Target, an ABM domain-containing protein from bacteria: MALMAIAVPILPGKTEQWKRFVDELNGPRRAEFEESRCCLGVHERAFLQTSPHGDMVIVTLEGPNPEEAFRQFGTGTDDFTRWFVQQVKEIHGMDLSQPALWSMPTLEVDSAQKIEKKAA

Starting design, a 94-residue minibinder: SGKSKEEIIAAAVEVLTDKLYEYLPGATKEQAERAIENRFENGAEDVDDKEDLIPLIKFVDFTVDLMIFQSNGGRPDPNVKSLTDEEIERILNQ

Structure prediction before any mutation:
Amino acid sequence: MALMAIAVPILPGKTEQWKRFVDELNGPRRAEFEESRCCLGVHERAFLQTSPHGDMVIVTLEGPNPEEAFRQFGTGTDDFTRWFVQQVKEIHGMDLSQPALWSMPTLEVDSAQKIEKKAA
Amino acid sequence: SGKSKEEIIAAAVEVLTDKLYEYLPGATKEQAERAIENRFENGAEDVDDKEDLIPLIKFVDFTVDLMIFQSNGGRPDPNVKSLTDEEIERILNQ
Repeated sequence: MALMAIAVPILPGKTEQWKRFVDELNGPRRAEFEESRCCLGVHERAFLQTSPHGDMVIVTLEGPNPEEAFRQFGTGTDDFTRWFVQQVKEIHGMDLSQPALWSMPTLEVDSAQKIEKKAA
Repeated sequence: SGKSKEEIIAAAVEVLTDKLYEYLPGATKEQAERAIENRFENGAEDVDDKEDLIPLIKFVDFTVDLMIFQSNGGRPDPNVKSLTDEEIERILNQ
């Protein structure tokens, strides 16, 4: 099992929309959310970090291949995936249905295992 | 009357697309442009006053820096600079 983390800035003025989005995932759309992440083989968590400089979401993904699971978040054609993709676009300006332009954050230290350094 | 909201956004998209494309290896200009456009399209819908676009422009510039640095193994690139207040002022007024 691997763990991935990503910081996802919230567009200015969209934090209340993000809270409503999470309310849907914890309420009416919870079963769809659980099924989606089970099918992708990933355990997703999201944390809200507020600040005077802007708000952001810390997302963690845990599973056998969390980076691949993340690339697959926007590939379904079902109503839940379309809704999820649209919410992320409105809140973060990210289009999960398109190829990602970003790399995942790099794991630099792990107290349980040594991280191999790359040659300079 | 000065620049419209739409003209300001178009100028910001051009500047930030060029920055992202110049420094993000592997991206096409079209991919870079779509990434920048999506942020302005969704971030500016509730913005009425042109001065209220400044936080959004800064947000997108920060996001561009983040994408570039993550593609560089999480390391800052000293050639990549955040937009200055003067550059933002030109976007708003020129």

The site includes the target's strand around Pro9, the loop from Ile10 to Gly13, helical residues Lys14, Lys89 and Glu90, and loops around Gly93 and from Leu101 to Glu108. The binder meets it mainly with helices 2 and 3. All structures and outcomes here are computed predictions, with no experiment behind them. Each trial modifies the reference, meaning the best design so far.

The first trial alters the binder by N38H + L56Y, and its predicted grip loosens sharply. Binder Asn38 only grazes the target's Gly93 and Asp95, as Leu56 does Leu11 and Pro12. The variant has no reliable pose, so crowding by the larger rings is only a guess.

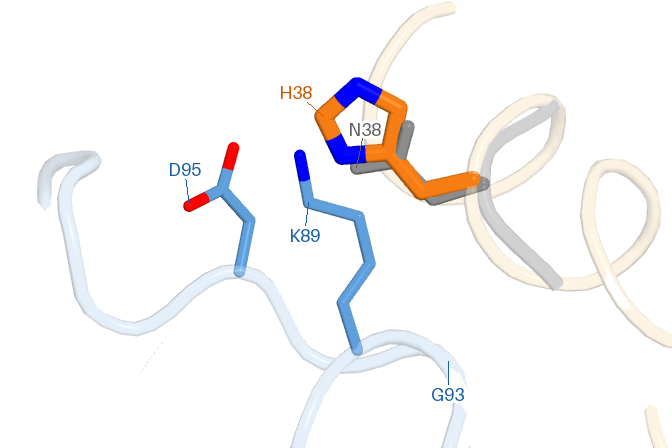
N38H near target Lys89, Gly93 and Asp95, with the variant overlaid on the reference, the old side chain gray, the new one orange and target residues blue. Each close-up shows one of several predicted models, with close polar atoms joined by dashes; some don't hold up in repeat predictions, and the text doesn't count them.

With Q31L + A35H, the binder ends up binding much worse in the model. Its Gln31 rests against target Leu101, and Ala35 sits at the edge of Gly93 and Leu101. Leucine looks a reasonable partner for leucine, but histidine adds bulk one turn along, and no dependable placement emerges.

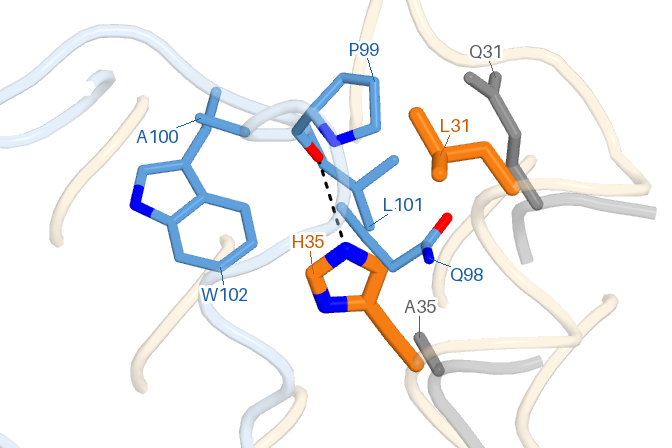
Q31L + A35H beside the target stretch from Gln98 to Trp102.

Given G43A + G73K, the variant is expected to fall far short of the reference. Binder Gly43, in helix 2, brushes target Leu11, while Gly73, in a loop, brushes Thr106. The new pose is uncertain. Glycine permits close approach and unusual backbone angles, and either could matter here.

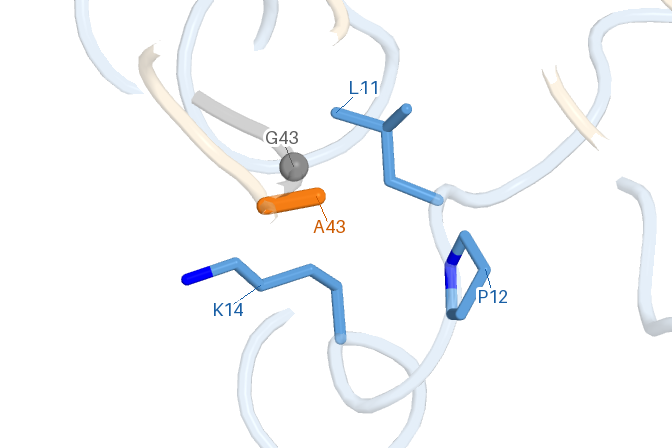
G43A near target Leu11, Pro12 and Lys14.

D46N + Q94N leaves the design a stronger predicted binder, and it becomes the reference. Neither position holds a steady target contact before or after, although binder Gln70 now leans on target Trp102. D46N removes a negative charge from helix 2, but the contacts do not reveal why the pair helps.

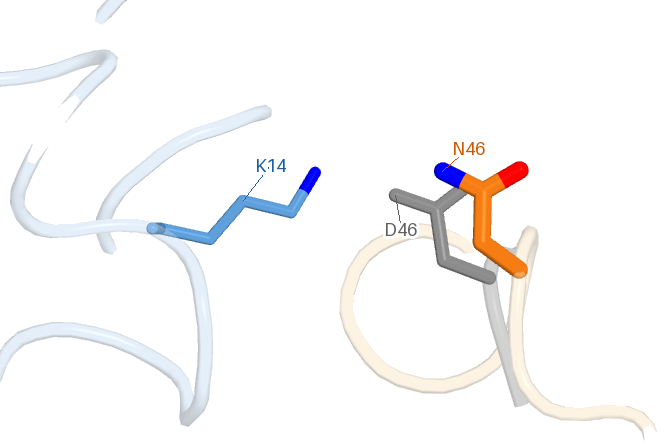
D46N and target Lys14.

Next the binder takes P55K + F59V, which tightens its modelled grip, and both changes are kept. Binder Phe59 spans target Pro9 through Pro12, whereas valine touches only Pro12. Lys55 just reaches Pro12, where the proline had no steady contact, and binder Phe62 gains Pro9 and Met56. Perhaps a smaller residue at 59 lets helix 3 settle differently, or losing proline steadies it.

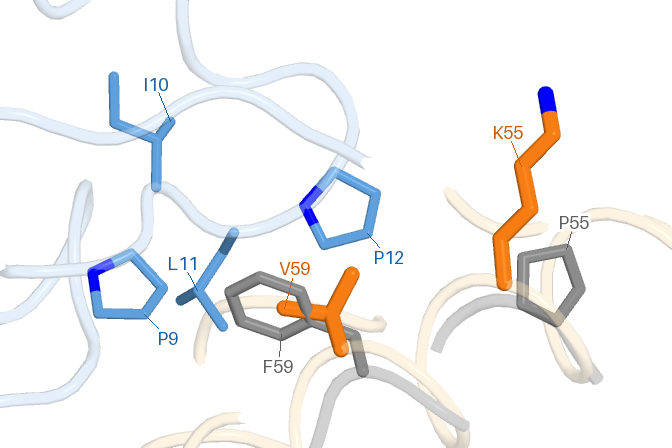
P55K + F59V along target Pro9, Ile10, Leu11 and Pro12.

As for R39H + L66F, predicted binding ends up far worse. Binder Arg39 lies against target Leu11 and Gly93 and hydrogen-bonds to the Gly93 backbone, while Leu66 covers Pro9. Histidine lacks arginine's reach and phenylalanine needs more room than leucine, but with no trustworthy pose I cannot say which matters.

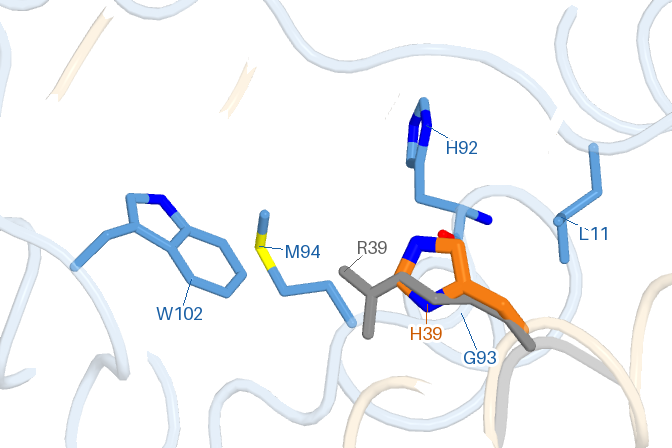
R39H among target Leu11, His92, Gly93, Met94 and Trp102.

Given E45D + L66F, the variant should trail the reference badly, according to the model. The shorter Asp45 loses the salt bridge that binder Glu45 makes with target Lys14, and the residue at 66 moves from target Pro9 to Ala7. Both are plausible costs. Phe66 has now appeared in two poor variants, though never alone.

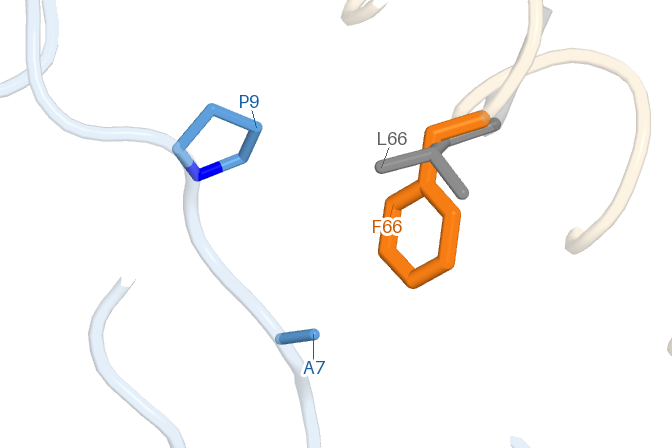
L66F beside target Ala7 and Pro9.

G43A + V59A makes for a much weaker predicted binder, with no convincing pose. Alanine trims the side chain that binder Val59 sets against target Pro12. However, Ala43 again puts a methyl group near target Leu11, so this does not establish how small position 59 can be.

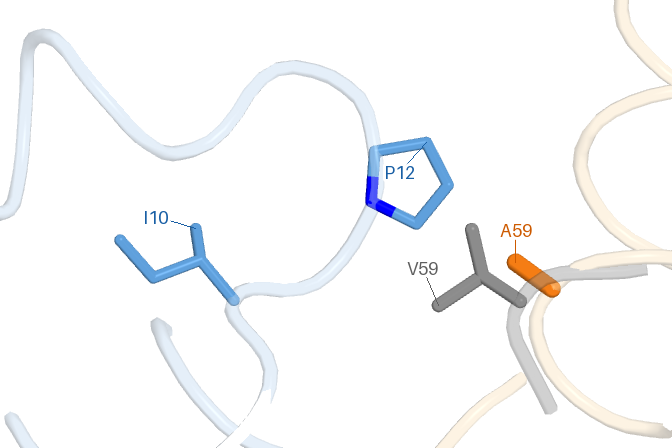
V59A beside target Ile10 and Pro12.

The next trial brings L24M + Q70R, and the computed grip slackens greatly. Binder Leu24 contacts target Leu101, while Gln70 hydrogen-bonds to Trp102 and lies against it and Pro105. A long, charged arginine may suit that largely nonpolar spot poorly, but the variant cannot be placed well enough to check.

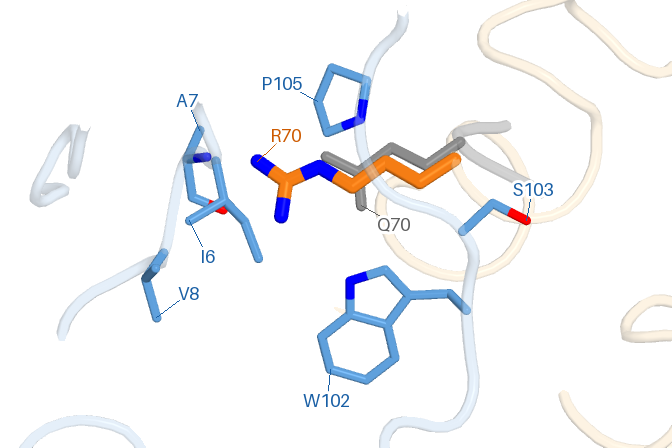
Q70R, overlaid on the reference, near target Ala7, Trp102, Ser103 and Pro105.

With L24I + M67N, the binder is predicted to bind worse. Its Ile24 still meets target Leu101, but Asn67 retains only Trp102, where Met67 covers Leu101 too. Binder Arg39 also loses its hydrogen bond, while Asn46 gains one to the target's Pro12 backbone. A short, polar residue probably serves this hydrophobic patch less well than methionine.

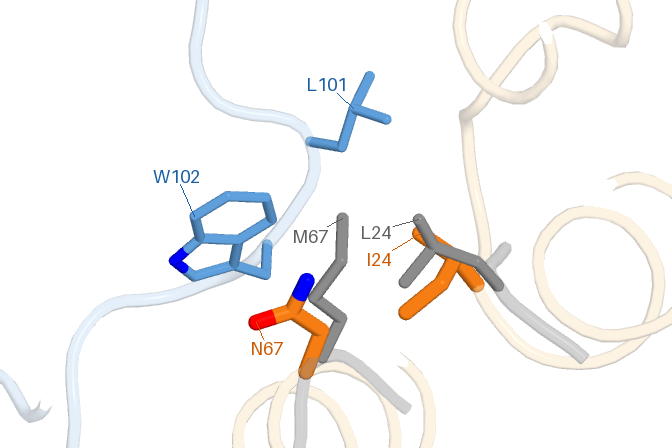
L24I + M67N against target Leu101 and Trp102.

Given R39M + N42Y, the variant is expected to rank below the reference in binding. Binder Met39 preserves the packing on target Leu11 and Gly93, but its side chain cannot donate a hydrogen bond. Tyr42 keeps Asn42's backbone bond to target Lys14 and its contacts with Lys89 and Glu90. Losing arginine's polar, charged tip is one possible cause.

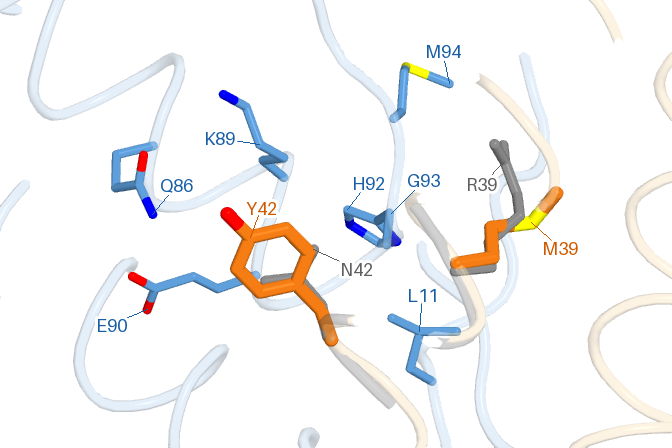
R39M + N42Y near target Leu11, Lys89, Glu90 and Gly93.

R39D + K55I leaves a far weaker binder in the prediction, and its position on the target is unresolved. Aspartate shortens binder residue 39 and reverses its charge beside target Leu11 and Gly93. Isoleucine replaces a lysine that only skims Pro12, so I suspect Asp39 more, without proof.

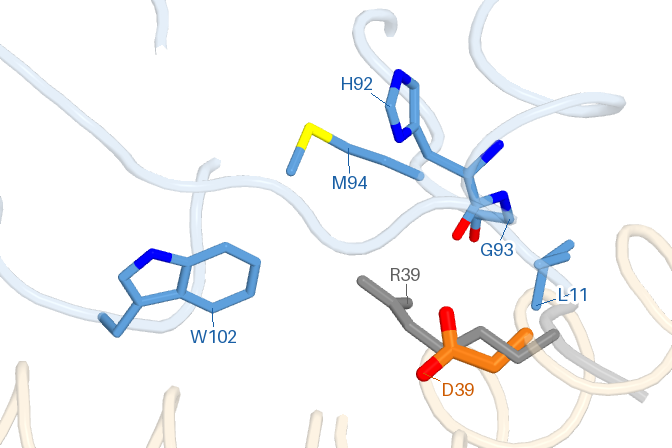
R39D, overlaid on the reference, near target Leu11, His92, Gly93 and Met94.

When the binder is altered by K55H + S71F, its predicted hold loosens. Yet His55 sits more fully on target Pro12 than the lysine, and Phe71 lies on Trp102, where Ser71 only grazes Leu101 through Ser103. The contacts do not explain this loss, and added packing is evidently no guarantee.

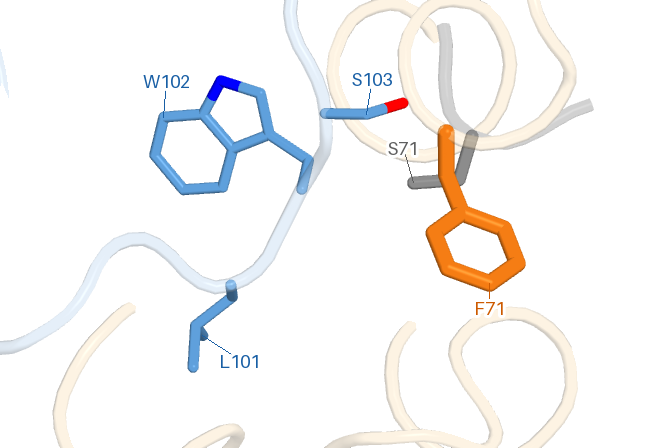
S71F beside target Leu101, Trp102 and Ser103.

As for A35M + R39Q, modelled binding ends up much worse. Binder Met35 reaches target Leu101 and Trp102, and Gln39 hydrogen-bonds to the backbone of His92 and Gly93. But position 39 gives up Leu11, and binder Gln70 loses its hold on Trp102. The new interactions may come at the expense of better ones.

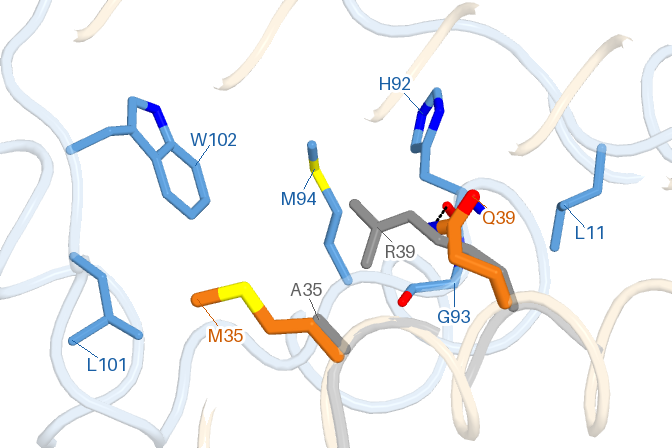
A35M + R39Q near target Leu11, His92, Gly93, Leu101 and Trp102.

Given N42E + D49S, the variant is expected to surpass the reference, and it takes over that role. Binder Glu42 keeps the backbone bond to target Lys14 and the packing on Lys89 and Glu90, while position 49 still has no steady contact. A negative charge near those lysines may help.

Elsewhere, binder Asn46 bonds to the target's Pro12 backbone, Thr63 meets Pro9, and Arg75 forms a salt bridge with Glu108. The contact of binder Asn38 with Gly93 and the hydrogen bond from Gln70 to Trp102 disappear. Both also vanish in several poorer variants, so their loss alone is unlikely to explain those results.

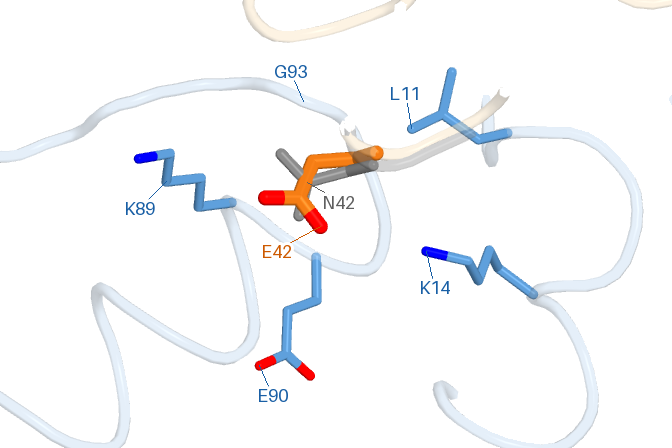
N42E near target Lys14, Lys89, Glu90 and Gly93.

N38H + G74E leaves the design a much weaker predicted binder. Its His38, like the asparagine, hardly touches the target, and Glu74 loses glycine's glancing contact with Pro105. The salt bridges to target Lys14 and Glu108 both go, as does Thr63's contact with Pro9. That suggests a wider shift, despite new contacts with Gly13 and Ser103.

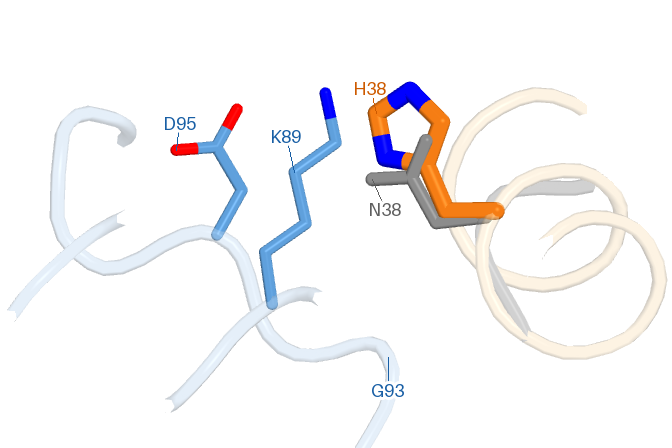
N38H beside target Lys89, Gly93 and Asp95.

The binder then receives L24A + E42D, and its computed grip weakens severely, with no reliable pose. Ala24 removes most of the side chain that meets target Leu101, and Asp42 shortens the one beside Lys89 and Glu90. Since the similarly short Asn42 makes those contacts, length at 42 is an incomplete explanation.

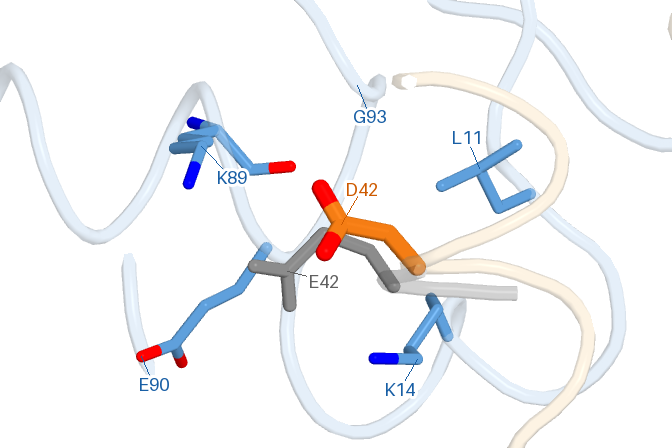
E42D near target Lys14, Lys89, Glu90 and Gly93.

With T63N + R75T, the binder is predicted to bind far worse. Its Asn63 still touches target Pro9, but Thr75 cannot replace Arg75's salt bridge to Glu108, and binder Met67 slips off Leu101. The missing charge pair is a likely contributor, though a more polar residue against Pro9 could also cost something.

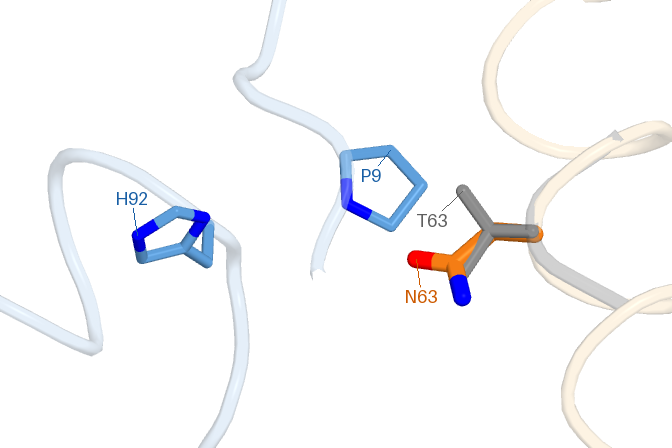
T63N near target Pro9 and His92.

The best design overall carries D46N + Q94N, P55K + F59V and N42E + D49S. Its modelled interface is confident, and it is predicted to bind far better than the start.

Final design: SGKSKEEIIAAAVEVLTDKLYEYLPGATKEQAERAIENRFEEGAENVDSKEDLIKLIKVVDFTVDLMIFQSNGGRPDPNVKSLTDEEIERILNN

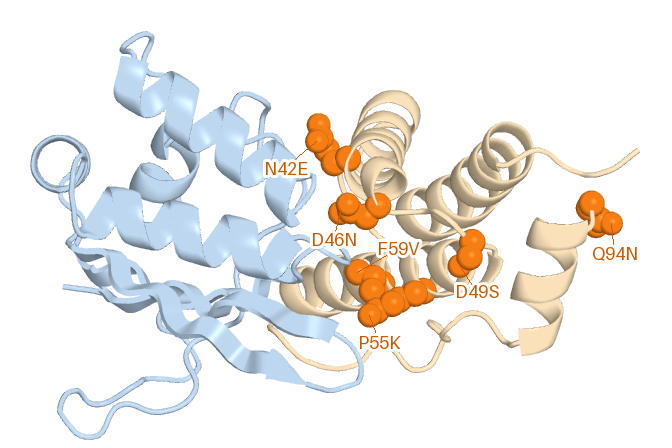
The whole final complex, with the target pale blue, the binder pale orange and side chains that differ from the start as orange spheres.

Because changes come in pairs, individual preferences remain inferences. The predictions favor mostly nonpolar cover for the target's prolines: binder Phe62, Thr63 and Leu66 on Pro9, and Lys55, Leu56 and a modest Val59 on Pro12. The target's Leu101 and Trp102 patch is served by hydrophobic Leu24 and Met67, flanked by Gln31 and Ser71.

On helix 2, they favor a long Arg39 against target Leu11 and Gly93, and glutamates at 42 and 45, where the first bonds to Lys14 through its backbone and the second forms a salt bridge with it. Binder Asn46 and Gln70 supply hydrogen bonds to the target backbone at Pro12 and Ala7. In the binder's loop, Gly73 pairs backbone to backbone with target Thr106, and a positive Arg75 meets Glu108.

The predictions argue against replacing binder Arg39 or the glycines at 43, 73 and 74, shortening the salt-bridging side chains, shrinking the hydrophobic ones at 24 and 67, or adding bulk at 35, 38, 56, 66 and 71.